# Side-chain requirements of a minibinder against an archaeal reductase

The starting design was an 84-residue helical minibinder for which no binding position could be modelled with confidence. Its target was an archaeal 2,5-diamino-6-ribosylamino-4(3H)-pyrimidinone 5'-phosphate reductase, an enzyme of riboflavin biosynthesis.

Target sequence: MREIEKPYVILSAAMTIDGKIASKTGDPELSDELDWREVHKLRSNVDGIMVGKNTILNDNPKLHIKFYKHDGYKRIVVDSNLSVPIDSQVITFQPKIYSTIICTTENTPIAKIKDFELKGVKIIKSGKGKKVNIINLLPLLYNLGIKKLLLEGGGTLNWSFIKNNLVDEVRLTIAPWMVGGKTAISLVDGDGFGSMSQAPRFKLIDVVNRDSYLVLKYRKCKK

Starting binder sequence: MEDTLKQMLETNEAEYEHEYMNFKKKNPNGSKKELKKALKKLYKKQKKEVRILYMDVGDEEALQRALKKAKKVYKKSTKEILAR

The two are predicted to dock like this:
């Protein structure tokens, strides 16, 4: 046990044929009721769900579990400036079932942190720079009992994980639209790699054809 | 199975109540017509989710009881809006 343990990370998304992700979490606008149920089944089988602050600001999701028996899980928000509204649904909806963790930087003012803690939110500080240090954050989450982590994006947060080769498994719904848009959120945004040799590789392990959409499952290649 | 379905129905009901309370808080000056329209949309979402819960359950009477309960809550919410 000399290696630093981290959660097993499953990146899950629905996207268009041209790689743009759905704007709403928890709604199956790019798929159907069966796929929506499968997403909630995945939520019921993990210890926590993680999104970035922009998902909270754009969609104000509850990030709860529907349709399947569960014991709750942790809702984790990556928010380097602790800028999400304190009355966000991820904080206010059923906090006794879904405890909320917000991950921020060491630069975040203590007074702001205390405001959230009074609402029952656990604050984790990771990183001295402008952004949360994801590499150092993951072992902290593991020590809180998060051994399996569902990463539901968005594209900037997904880049942080992909850049550091921290995604173990990918589950994608490929919906039958092309939406385009230079500024639309992609599955993975950010600076990107300069060459394919720098990018992590994944092995295709499952393909499900649902007639109008595909579901793909990939697993990270060993080295 | 019965305990699982009970938990999921309770989650559906809690979500409706949470959204209804948030909607009232953010729209204190909303017209009765607009509030009723929003409430009807919320009710349609709730009904859809109840039907999804029963998708693999072969008990039509249980489904109809759950839908009737949701309709009763919707009617109560509508009455509260109209009485303001």
């Amino acid at each position: 046990m000399r290696e630093i343990e981290k959660p097993y990370v499953i990146l899950s998304a629905a996207m268009t044929i041209d790689g743009k992700i759905a704007s709403k979490t928890g709604d199956p606008e790019l798929s159907d009721e069966l796929d929506w149920r499968e997403v909630h089944k995945l939520r019921s089988n993990v210890d926590g769900i993680m999104v970035g602050k922009n998902t909270i600001l754009n969609d104000n999701p509850k990030l709860h579990i529907k349709f399947y028996k569960h014991d709750g899980y942790k809702r984790i928000v990556v928010d380097s400036n602790l800028s999400v509204p304190i009355d966000s649904q991820v904080i206010t909806f059923q906090p006794k079932i879904y405890s909320t963790i917000i991950c921020t930087t060491e630069n975040t003012p203590i007074a702001k942190i205390k405001d959230f803690e009074l609402k029952g939110v656990k604050i984790i500080k990771s990183g001295k720079g402008k952004k949360v240090n994801i590499i150092n954050l993951l072992p902290l989450l593991y020590n809180l009992g998060i051994k399996k982590l569902l990463l539901e994006g968005g594209g900037t947060l997904n880049w942080s994980f992909i850049k550091n080769n921290l995604v173990d498994e990918v589950r994608l719904t490929i919906a039958p639209w092309m939406v385009g848009g230079k500024t639309a959120i992609s599955l993975v945004d950010g600076d990107g790699f300069g060459s394919m040799s720098q990018a992590p590789r994944f092995k295709l392990i499952d393909v499900v054809n649902r007639d109008s959409y595909l579901v793909l499952k990939y697993r990270k290649c060993k080295k | 199975m019965e305990d699982t379905l009970k938990q999921m129905l309770e989650t559906n009901e809690a979500e409706y109540e949470h959204e209804y309370m948030n909607f009232k808080k953010k729209n204190p000056n909303g017209s009765k017509k607009e509030l009723k329209k929003a409430l009807k949309k919320l009710y349609k979402k709730q009904k859809k989710e109840v039907r999804i819960l029963y998708m693999d359950v072969g008990d039509e009477e249980a489904l109809q009881r759950a839908l009737k309960k949701a309709k009763k809550v919707y009617k109560k919410s509508t009455k509260e809006i109209l009485a303001r």

Every structure and binding outcome described here came from computation, not from experiment. Each design was built on, and compared with, the best one so far, termed the reference.

## 1. Q7R

The Q7R substitution was, in summary, a predicted improvement. The binder now adopted a defined position, with Arg7 of its first helix lying against the target's Lys69. A long arginine side chain can pack along a lysine, but both are positively charged, so this contact did not readily explain the gain. The design became the reference.

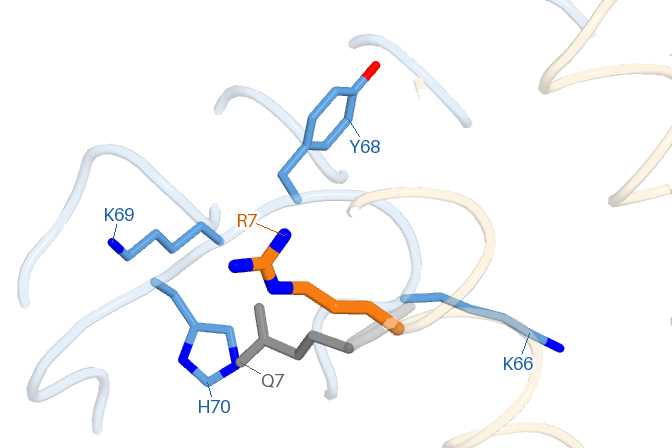
Q7R near target Lys66, Tyr68, Lys69 and His70, with the old side chain in gray, the new one in orange and target residues in blue. In every panel, a dashed line is a polar contact in that particular model; a bond that most other predictions lack is treated as absent in the text.

## 2. E49D

E49D may render the binder far less potent than the reference, according to the prediction. Glu49, in the second helix, had packed against the target's Trp36, Lys66 and Phe67 and formed a salt bridge with Lys66. With Asp49, the binder could no longer be placed reliably. Aspartate keeps the charge but is one methylene shorter, suggesting that reach mattered here. Glu49 was retained.

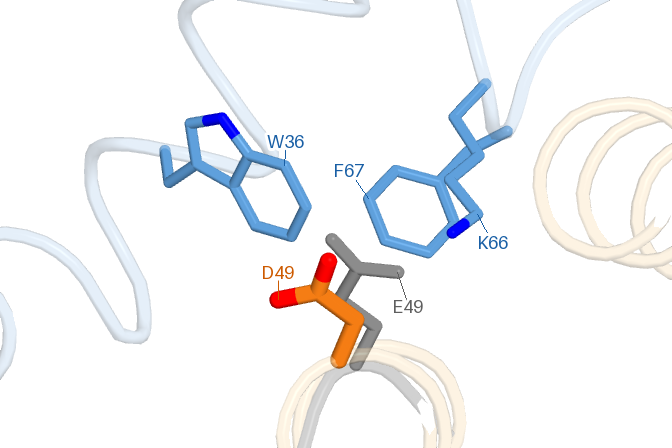
E49D, laid onto the earlier design's pose, with target Trp36, Lys66 and Phe67.

## 3. N12D

For the N12D variant, predicted affinity stayed about level. In the first helix, the hydrogen bond from Asn12 to the target's Lys66 became a salt bridge, while elsewhere the backbone of binder Ile52 lost its hydrogen bond to target Arg37. An extra charge may have offered little to a lysine already paired with binder Glu49. The reference was unchanged.

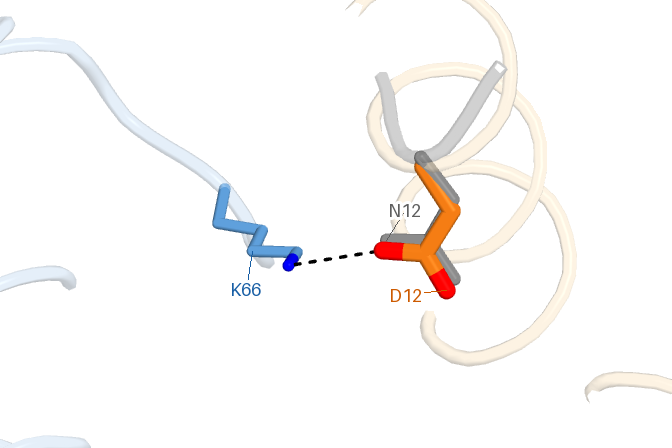
N12D beside target Lys66.

## 4. H18Q

The H18Q variant's modelled grip on the target was far looser than before. His18, in the first helix, had hydrogen-bonded to the target's Gln89 and rested against Gln89, Thr92 and Phe93. With Gln18, no dependable binding position emerged. The flat imidazole ring may have provided packing that a flexible amide could not replace in this background. The substitution was not kept.

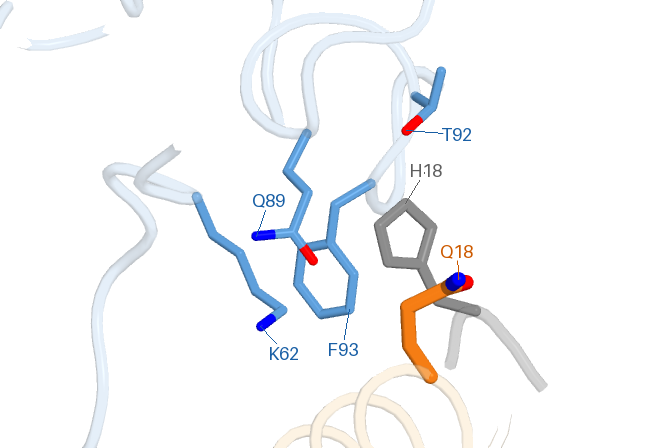
H18Q with target Lys62, Gln89, Thr92 and Phe93.

## 5. T4V and H18Q

Taken together, T4V and H18Q amounted to a predicted improvement. Val4, early in the first helix, packed against the target's Phe67 as Thr4 had. Gln18 hydrogen-bonded to target Thr92, where histidine had bonded to Gln89, and lay against Lys62, Gln89 and Phe93. Binder Asp3 also gained packing and a salt bridge with target Lys69, and binder Ile52 reached Phe67.

This design differed from the previous one only by Val4, so valine made the difference when Gln18 was present, perhaps because a methyl group suited the aromatic neighbour better than a hydroxyl. T4V was never tested alone, leaving the value of Gln18 uncertain. Both were carried forward.

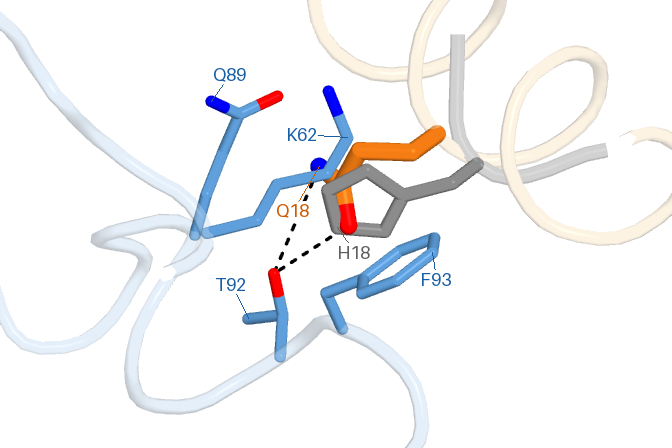
H18Q in the double variant, with target Lys62, Gln89, Thr92 and Phe93.

## 6. D3Y and M8S

D3Y with M8S was predicted to make the binder less potent than the reference. Tyr3 still packed against the target's Lys69 but could not form the salt bridge that Asp3 had made. One turn or so along the first helix, Met8 had covered target Lys66 and Phe67, whereas the small, polar Ser8 only grazed Lys66. Either loss could have caused the decline, and neither substitution was kept.

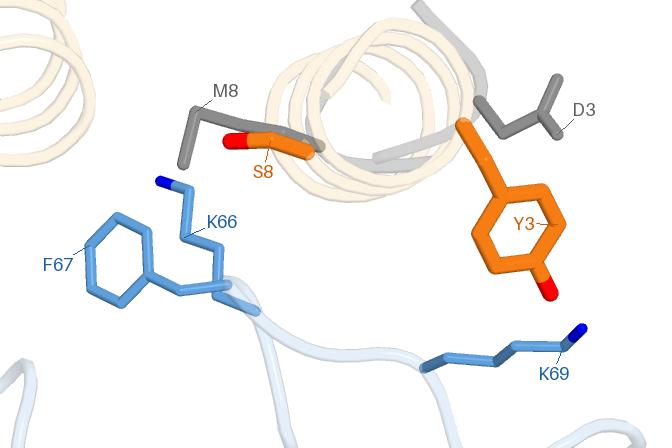
M8S and D3Y with target Lys66, Phe67 and Lys69.

## 7. I52P and L53V

For the variant combining I52P and L53V, computed affinity was essentially unchanged. Late in the second helix, Pro52 kept the backbone hydrogen bond and packing with the target's Arg37, but lacked the contacts of Ile52 with Glu33 and Phe67. Val53 touched Phe67, as leucine had, and also Arg37.

In the first helix, Met8 lost its packing on target Lys66, Thr11 its packing on Phe93, and Glu15 its hydrogen bond to His64. The contacts did not explain why these losses cost so little. The reference stood.

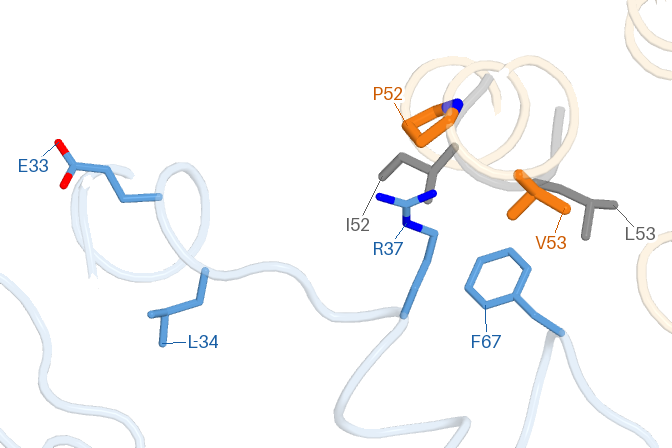
I52P and L53V with target Glu33, Leu34, Arg37 and Phe67.

## 8. M8F

The M8F variant's predicted hold on the target was tighter than before. Phe8 lay against the same target residues as Met8, namely Lys66 and Phe67. A broad, rigid ring plausibly fitted the lysine's aliphatic stem and the neighbouring aromatic ring better than flexible methionine did.

The gain came although binder Asp3 stopped packing on Lys69, Val4 left Phe67, and Lys48 lost a salt bridge with target Glu33. Fit at position 8 thus appeared to outweigh these other contacts. The design became the reference.

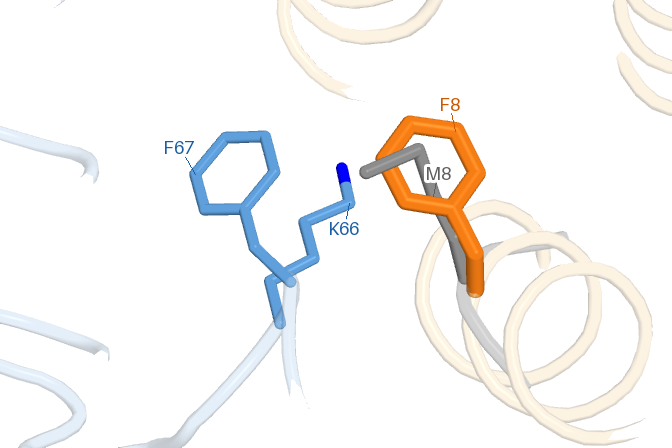
M8F against target Lys66 and Phe67.

## 9. L53A

L53A proved to be a setback in the prediction. Ala53 still touched the target's Phe67, but a single methyl group offers much less nonpolar surface than leucine. Binder Ile52 also lost contact with Phe67 and Asp3 lost its salt bridge with target Lys69, although Val4 returned to Phe67. Since valine had been tolerated at position 53 alongside Pro52, alanine was probably too small. Leu53 remained.

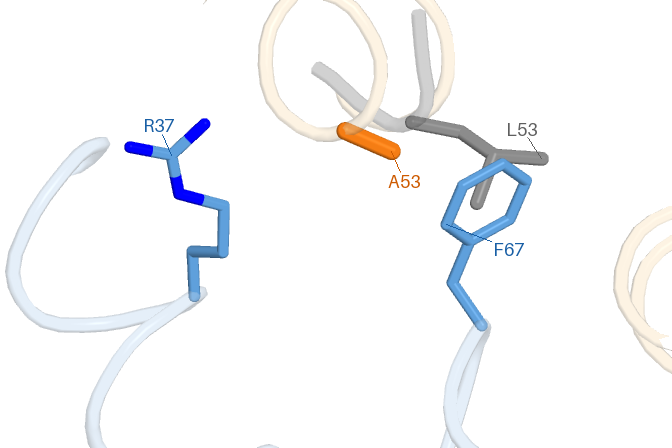
L53A with target Arg37 and Phe67.

## 10. M55K and D56E

M55K with D56E was expected to leave the binder less potent than the reference. In the loop after the second helix, Met55 had packed against the target's Arg37 and Asp56 had formed a salt bridge with it. Lys55 paired with target Glu33 instead, while Glu56 made only marginal contact with Arg37. The new ion pair apparently failed to compensate for releasing the arginine, though the two effects could not be separated. Both substitutions were discarded.

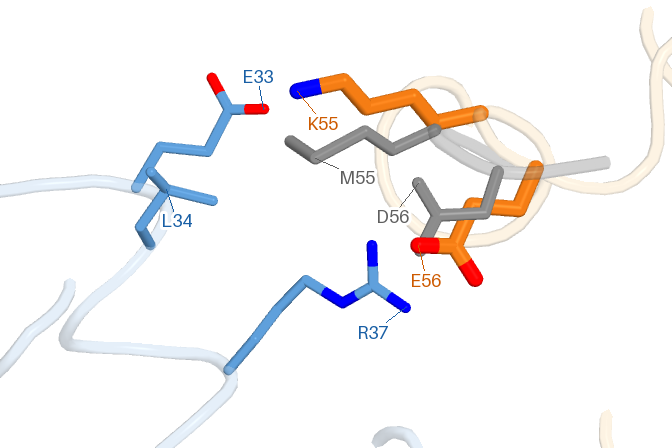
M55K and D56E with target Glu33, Leu34 and Arg37.

## 11. E49R

For the E49R variant, predicted affinity fell steeply. Glu49 had packed on the target's Lys66 and Phe67 and bridged to the lysine's charge; with Arg49, the complex had no reliable arrangement. Reversing the charge probably replaced attraction with repulsion. Together with E49D, this suggested that the site required both a negative charge and the length of glutamate. The reference was retained.

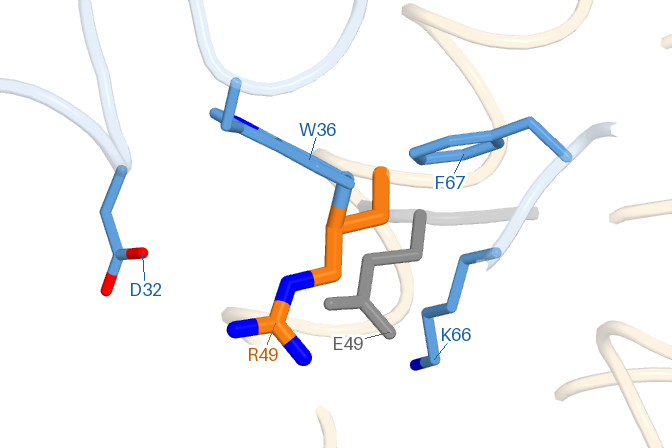
E49R with target Asp32, Trp36, Lys66 and Phe67.

## 12. E10T

The E10T variant's modelled grip was no tighter or looser than before. Glu10, in the first helix, only brushed the target's Gln94, and Thr10 did the same. Binder Met55 gained contact with target Leu34 without evident benefit. Position 10 seemed too peripheral for its charge to matter, and the substitution was not adopted.

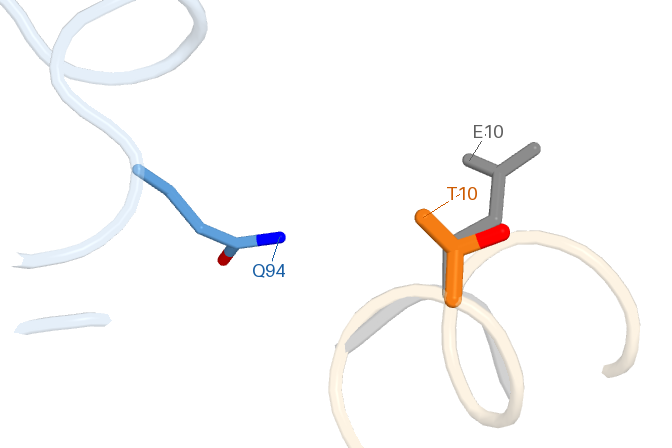
E10T near target Gln94.

## 13. K45P

In summary, K45P was a neutral change in predicted binding. Lys45, in the second helix, had rested on the target's Trp36, whereas Pro45 made no consistent target contact. Binder Lys48 gained packing and a salt bridge with target Glu33, and Met55 reached Leu34, perhaps offsetting the loss. Proline generally destabilises helices, so this result was no assurance about folding. Lys45 was kept.

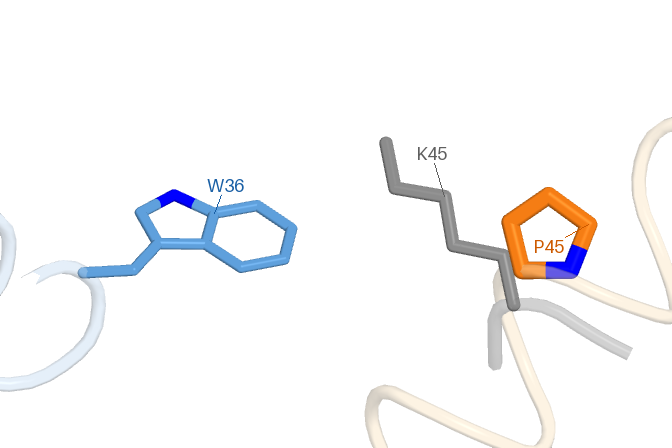
K45P near target Trp36.

## 14. F8D

F8D may leave the binder far less potent than the reference, on the computed evidence. Phe8 had covered the target's Lys66 and Phe67, and with Asp8 the binder had no well-defined position. Although a lysine lay nearby, this site apparently called for nonpolar surface, which a short, strongly hydrated carboxylate could not supply. Phe8 stayed.

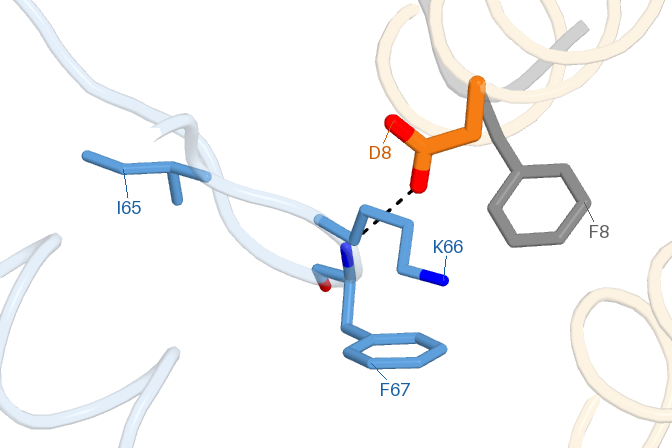
F8D with target Ile65, Lys66 and Phe67.

## 15. R84L

For the R84L variant, predicted affinity held roughly steady. Neither arginine nor leucine at the binder's C-terminus made lasting contact with the target, consistent with a position outside the interface. Binder Lys48 gained a salt bridge with target Glu33 and Met55 touched Leu34, again without net benefit. The reference did not change.

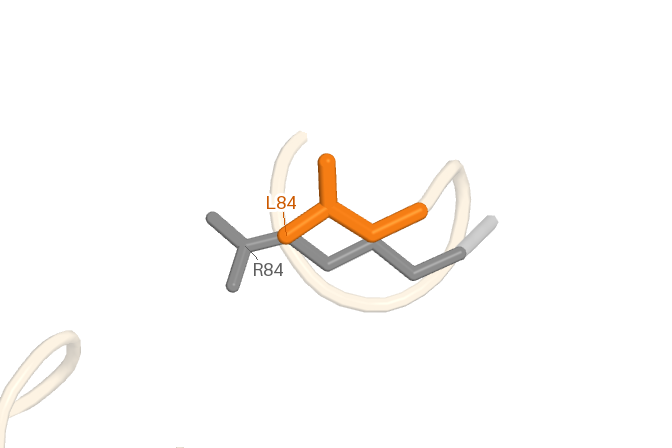
R84L, with no target residue close enough to be drawn.

## 16. D3N

The D3N variant's computed hold on the target was about as tight as before. Asp3 had formed a salt bridge with the target's Lys69, which the uncharged Asn3 scarcely reached. This bridge near the binder's N-terminus therefore seemed dispensable. That hinted, without proving it, that Ser8 had been the greater liability in the D3Y and M8S pair. Asp3 was retained.

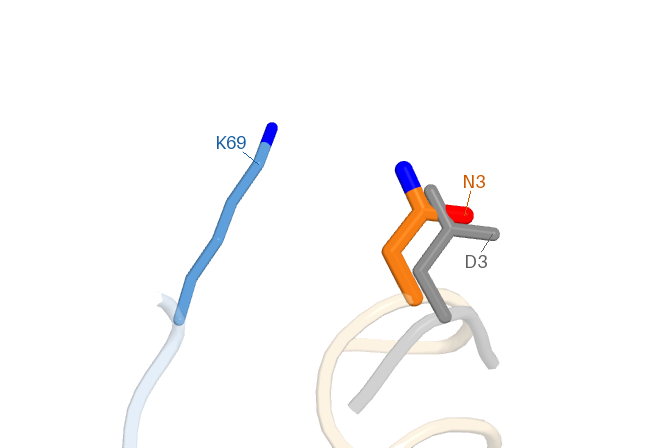
D3N beside target Lys69.

## 17. F8E and Q18H

F8E and Q18H together were a large predicted setback. Phe8 had packed on the target's Lys66 and Phe67, while Gln18 had packed on Gln89 and Phe93 and hydrogen-bonded to Thr92. The variant could not be positioned with confidence. Glu8 was the likelier cause, since aspartate there had the same effect and histidine at position 18 had supported an earlier complex, but neither substitution was tested alone on this reference. Neither was kept.

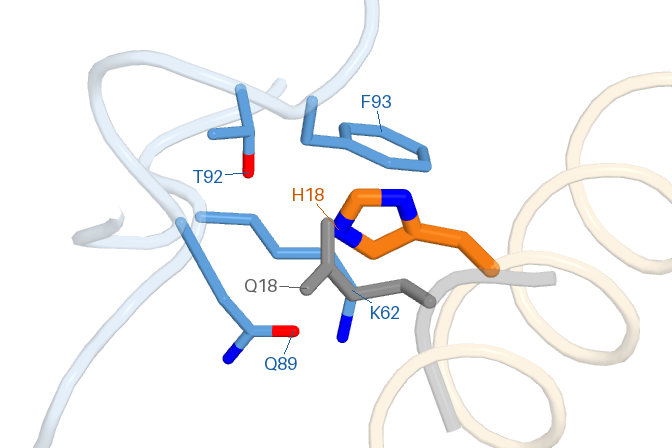
Q18H in the double variant, with target Lys62, Gln89, Thr92 and Phe93.

## 18. R7Q

R7Q was predicted to make the binder more potent than the reference. By this stage, Arg7 made only glancing contact with the target's Lys69 and His70. Gln7 packed against His70 and hydrogen-bonded to both its side chain and its backbone, while binder Val4 gained contact with target Tyr68.

A neutral amide can donate and accept hydrogen bonds, and it avoided placing a positive charge near Lys69. This substitution restored the starting residue, which apparently became useful only once other changes had settled the helix. It was kept.

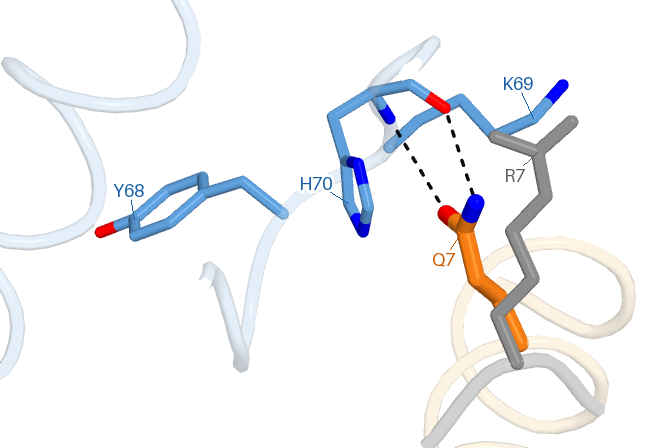
R7Q with target Tyr68, Lys69 and His70.

## The final design and what the target favoured

The R7Q design was the best overall. It differed from the start only by T4V, M8F and H18Q, yet had a confidently modelled interface and far better predicted binding.

Final binder sequence: MEDVLKQFLETNEAEYEQEYMNFKKKNPNGSKKELKKALKKLYKKQKKEVRILYMDVGDEEALQRALKKAKKVYKKSTKEILAR

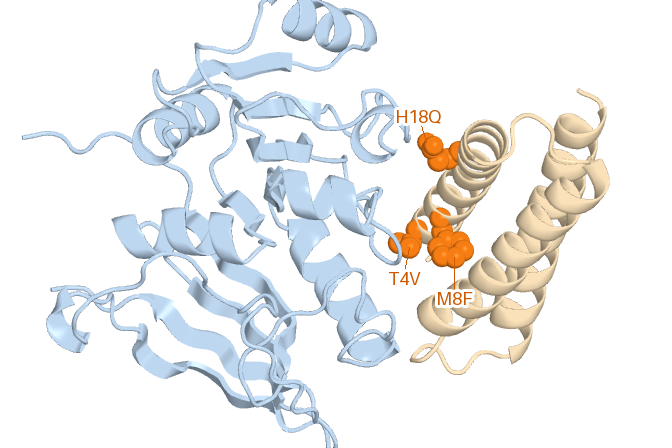
The final complex, with the target in pale blue, the binder in pale orange and side chains that differ from the start as orange spheres.

The predictions favoured an interface centred on the target's Lys66 and Phe67. These were best served by an aromatic side chain at binder position 8, a glutamate at 49 and a nonpolar residue larger than alanine at 53. Binder Asn12 and Glu15 supplied further polar contacts to Lys66.

Around this centre, the predictions preferred valine at position 4, against target Tyr68 and Lys69, and glutamine at 7, bonded to His70. Gln18 fitted beside target Thr92 and Phe93, but was favourable only in designs containing Val4. On the other flank, Met55 and Asp56, together with Ile52, engaged target Arg37. Binder positions 3, 10, 45 and 84 tolerated the single substitutions tried.

The predictions argued against acidic, and probably small polar, residues at position 8, against shortening or reversing the charge of Glu49, against trimming Leu53 to alanine, and against giving up the paired contacts of Met55 and Asp56 with the target's Arg37.